# Nanobody variants against VWA7

The target is bovine von Willebrand factor A domain-containing protein 7 (VWA7).

Target sequence: ASSLSFVLDTTGSMGEEINAAKIQARHIVEQRRGTPMEPTQYVLVPFHDPGFGPVFTTSDPDSFWQQLNEMHALGGGDEPEMCLSALELALLHTPPLSDIFVFTDASPKDAFLTNRVESLTQERRCRVTFLVTEDPSRAQGRARREVLSPLRFEPYEAVALASGGEVIFTEDQYIQDVAAIVGDSIADLVTLPL

Starting nanobody, numbered sequentially like the target: QLQLVESGGGLVQPGGSLRLSCAASGFTFSKYGMAWVRQPHGKGLEYIARIKYSGSTTYYADSVKGRFTISRDNAKNTLYLQMNSLKPEDTAMYYCVTSRSEGMIWEDYKGQGTQVTVSS

Every structure and outcome here is a computed prediction, with no lab measurement behind it.

1. The binder's Arg50, at the start of CDR2, forms salt bridges with target Glu154 and Glu157, hydrogen-bonds to the Pro150 backbone and touches Leu151. What does R50M do to complex formation? It is predicted to favour it slightly. Met50 gives up the polar bonds and rests against target Pro136 and Pro150, while binder Lys52 gains contact with target Phe169. A nonpolar chain may suit these proline rings well enough to offset the loss. This variant becomes the parent, on which further mutations are made.

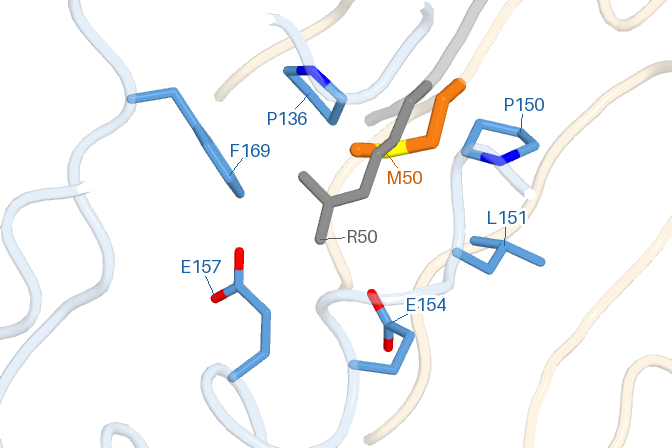
R50M with target Pro136, Pro150, Leu151, Glu154, Glu157 and Phe169, showing the old side chain in gray, the new in orange and target residues in blue. These views use one predicted model apiece and draw its polar contacts as dashes; the description keeps to bonds found in a majority of the models.

2. The binder's Thr98, at the base of CDR3, only grazes target Leu151. Is T98I positive, negative or null for affinity? Negative, by prediction, so the parent stays. The variant cannot be placed reliably on the target, and so faint an original contact does not explain why.

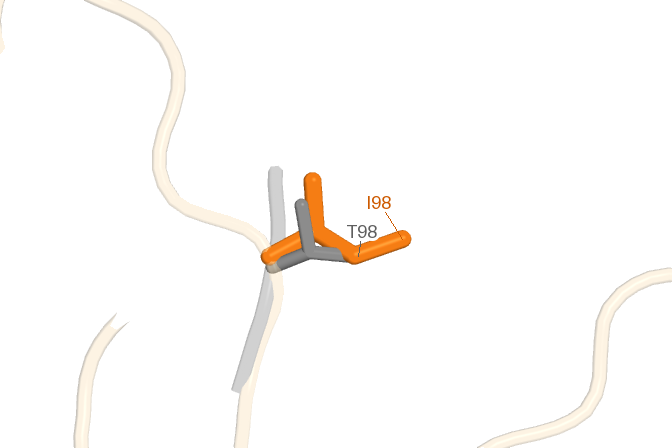
T98I, with the parent laid onto the variant's pose and no target residue near enough to draw.

3. Late in CDR3, the binder's Asp108 hydrogen-bonds to target Ser149. Does D108S weaken or strengthen binding? It greatly weakens predicted binding and is dropped. No dependable arrangement of the complex emerges. Serine is shorter and uncharged, so it is probably a poor substitute for the carboxylate as a partner for the target's hydroxyl.

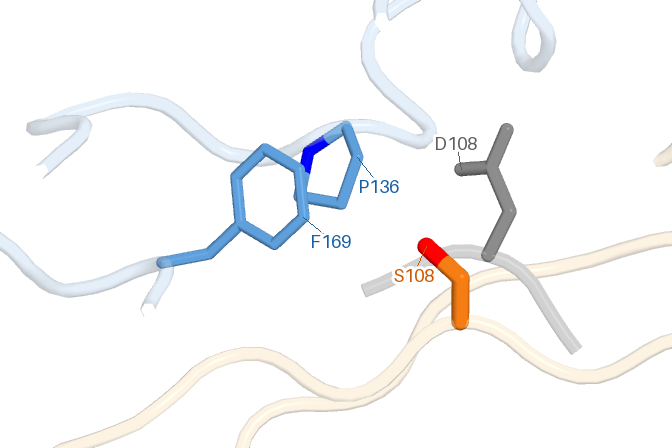
D108S, with the parent laid onto the variant's pose and target Pro136 and Phe169 drawn.

4. The binder's Tyr59, on the strand after the CDR2 loop, lies against target Pro136 and Phe169. Suppose someone swaps in Y59N: is that an upgrade? No, it is a large predicted downgrade, and Tyr59 stays. The new contacts are uncertain, but a small amide presumably cannot cover those nonpolar rings as tyrosine does.

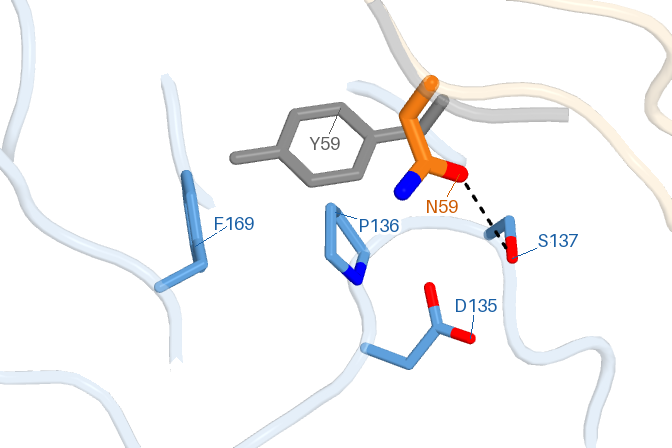
Y59N with target Asp135, Pro136, Ser137 and Phe169.

5. Y59E puts an acid in place of the same tyrosine, beside target Pro136 and Phe169. How does complex formation respond? It is predicted to be strongly disfavoured, leaving the parent unchanged. The binder's placement is again unclear. Charge near target Asp135 might contribute, but the simpler inference is the loss shared with Y59N, that of the aromatic ring.

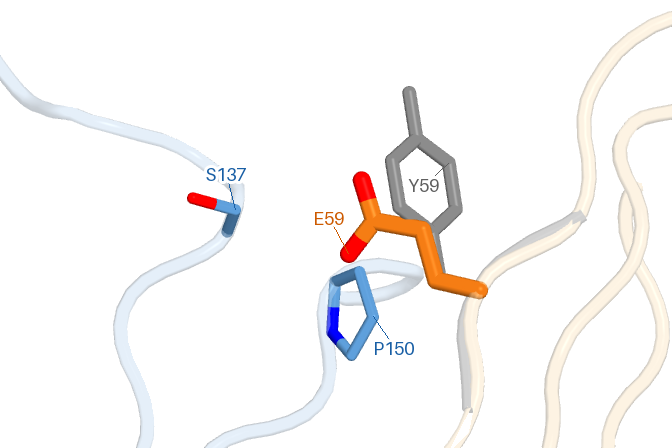
Y59E, with the parent laid onto the variant's pose and target Ser137 and Pro150 drawn.

6. In CDR2, the binder's Lys52 forms a salt bridge with target Glu157, hydrogen-bonds to the Val167 backbone and touches Phe169. In CDR3, its Met104 leans on target Phe112. How would you rate K52R+M104N for affinity: positive, negative or null? The prediction is positive, and this variant becomes the parent. Arg52 keeps the lysine's partners, while Asn104 only brushes Phe112. Arginine's flat, charged tip may better serve an acid, a backbone carbonyl and a ring at once, though neither mutation can be credited separately.

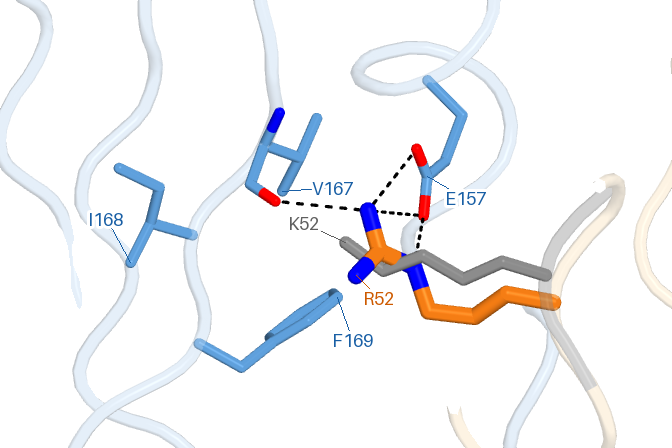
K52R with target Glu157, Val167, Ile168 and Phe169.

7. The binder's Tyr53, in CDR2, lightly touches target Glu157 and Leu161, as its Asn104 does target Phe112. Does Y53V+N104M weaken or strengthen binding? It sharply weakens modelled binding, and neither mutation is kept. There is no trustworthy structure to read contacts from. Earlier parents tolerate Met104, so suspicion falls on losing Tyr53, although N104M is not tested alone alongside Arg52.

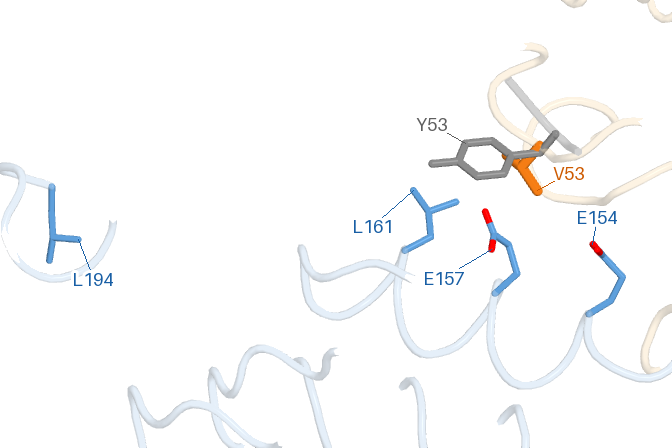
Y53V with target Glu154, Glu157, Leu161 and Leu194.

8. Suppose someone uses Y53I+N104M, with a somewhat larger aliphatic residue replacing the tyrosine by target Glu157 and Leu161, and methionine again by Phe112. Is that an upgrade on the parent? No, it is a steep computed downgrade and is set aside. The complex is again poorly defined. Perhaps beta-branched residues distort CDR2, or the ring supports it, but the light contacts of Tyr53 do not account for so large an effect.

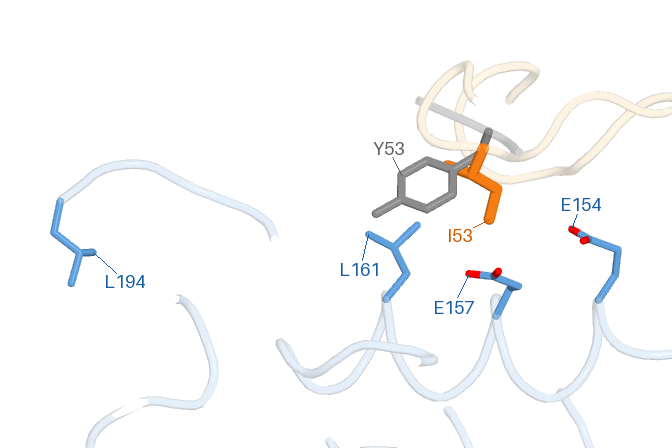
Y53I with target Glu154, Glu157, Leu161 and Leu194.

9. The binder's Asn104 sits just within reach of target Phe112. What does N104V alone do to complex formation? It is predicted to leave it about the same, so the parent keeps Asn104. Val104 meets Phe112 more fully, and the backbone of binder Gly103 hydrogen-bonds to target Asn115. Binder Met50 trades target Pro136 for Leu151, and binder Tyr59 reaches target Asp135. These shifts bring no net benefit, suggesting that hydrophobic contact with Phe112 adds little.

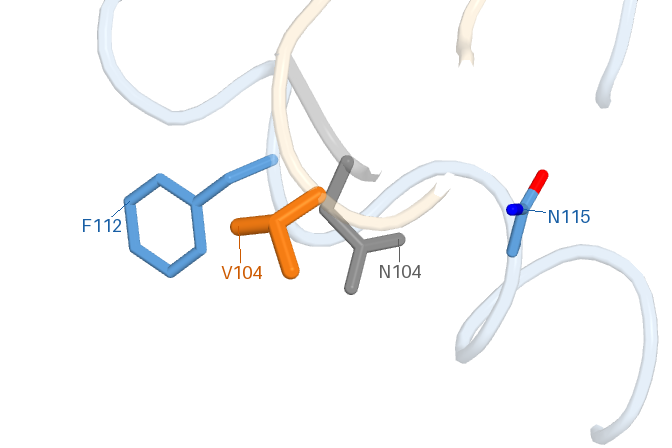
N104V with target Phe112 and Asn115.

10. In this parent, Tyr59 rests on target Pro136, and Asn104 skims target Phe112. Is Y59D+N104M positive, negative or null for affinity? Strongly negative, as computed, and the pair is discarded. The variant has no convincing docked position. Both mutations could contribute, but Y59N and Y59E suggest that removing the ring is enough.

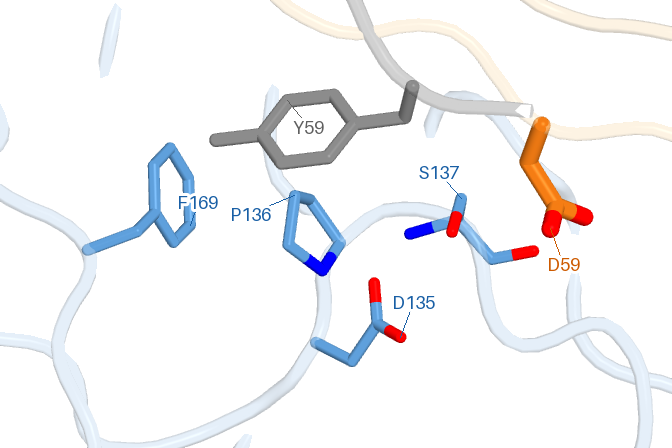
Y59D with target Asp135, Pro136, Ser137 and Phe169.

11. Early in CDR3, the binder's Ser99 sits against target Leu151 and Glu154. Does S99P weaken or strengthen binding? It greatly strengthens predicted binding, giving a new parent. Pro99 touches the same residues, and binder Trp106 loses a hydrogen bond to the backbone of target Ala111, so added contacts do not explain the gain. Proline restricts the backbone and may hold CDR3 in a suitable shape while offering Leu151 a nonpolar ring.

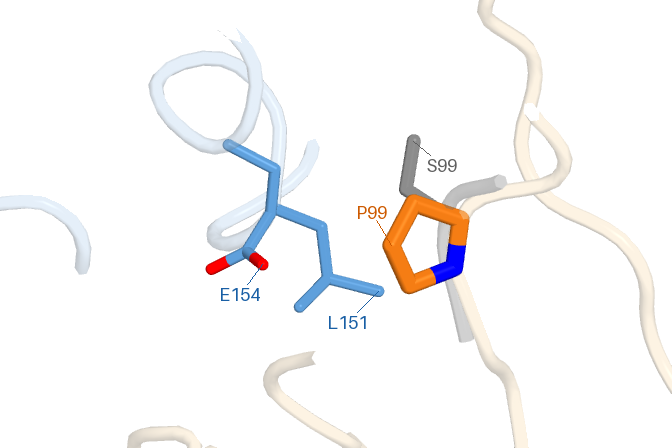
S99P with target Leu151 and Glu154.

12. The binder's Gly33, in CDR1, hydrogen-bonds through its backbone to target Glu154. Its Trp106, in CDR3, nestles among the target's helical residues Ala111, Thr114, Glu154, Pro155 and Ala158, hydrogen-bonding to Thr114. Would swapping in G33M+W106L be an upgrade? No, a severe downgrade is predicted, and the parent stands. The binding geometry is left unresolved. Leucine lacks tryptophan's breadth and ring NH, while methionine may crowd the approach to Glu154, so either or both could be responsible.

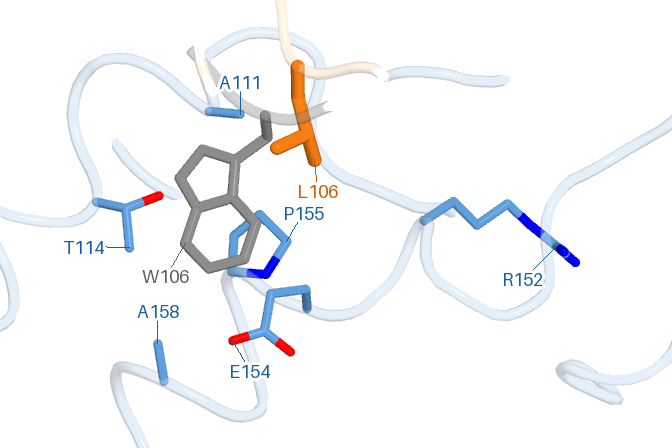
W106L with target Ala111, Thr114, Arg152, Glu154, Pro155 and Ala158.

13. The binder's Asn104 now contacts target Phe112 and Asn115, and its Asp108 still hydrogen-bonds to target Ser149. What do you expect N104Q+D108T to do to complex formation? It is predicted to be strongly disfavoured, so neither mutation carries forward. Gln104 finds no consistent partner, and Thr108 scarcely reaches Ser149. Binder Arg52 also loses target Phe169, and binder Trp106 its hydrogen bond to target Thr114. Given D108S, losing the carboxylate is the likelier cause, though Gln104 may share the blame.

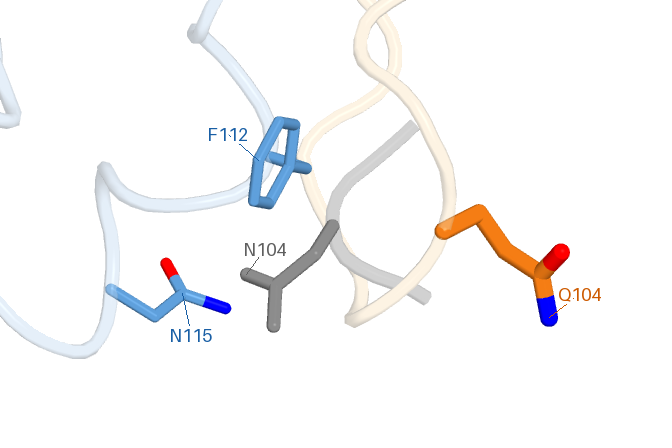
N104Q with target Phe112 and Asn115.

14. The binder's Ala35, on the strand following CDR1, touches target Leu151. Is A35K positive, negative or null for affinity? The prediction is strongly negative, and Ala35 stays. No credible bound arrangement is found. A long, charged lysine probably cannot fit where the parent's Ala35, Val97 and Pro99 gather around that leucine.

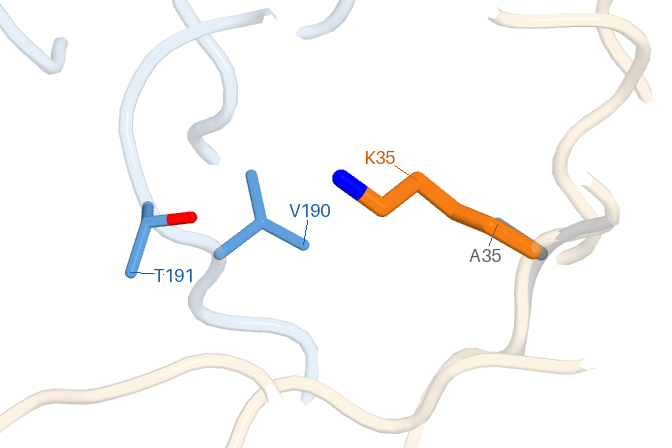
A35K, with the parent laid onto the variant's pose and target Val190 and Thr191 drawn.

The best design overall carries R50M+K52R+S99P+M104N. It is predicted to bind far better than the starting nanobody, and its interface is modelled with confidence.

Final sequence: QLQLVESGGGLVQPGGSLRLSCAASGFTFSKYGMAWVRQPHGKGLEYIAMIRYSGSTTYYADSVKGRFTISRDNAKNTLYLQMNSLKPEDTAMYYCVTPRSEGNIWEDYKGQGTQVTVSS

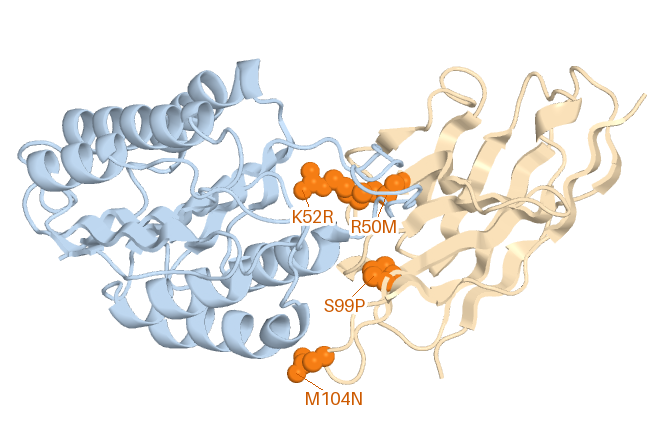
The final complex, with the target in pale blue, the binder in pale orange and side chains that differ from the start as orange spheres.

The predictions favour a binder that meets the target's loop at Pro150 and Leu151 with nonpolar surface, supplied by Ala35, Tyr47, Met50, Val97 and Pro99. Proline at 99 brings a large gain and methionine at 50 a slight one. They also favour keeping the aromatic Tyr59 against target Pro136.

Around this patch, the preferred polar anchors are binder Asp108 for target Ser149 and a positive side chain at 52, arginine in the best design, for target Glu157 and the Val167 backbone. Binder Trp106 against the target's helices, Gly33 beside target Glu154, and Tyr53 in CDR2 all look worth keeping, though that evidence comes from paired mutations. Binder position 104 accepts asparagine or valine about equally.

In the binder, the predictions argue against lysine at 35, an amide or acid replacing the ring at 59, and a small hydroxyl side chain at 108. They also disfavour isoleucine at 98, a reminder that a residue with little target contact is not necessarily free to change.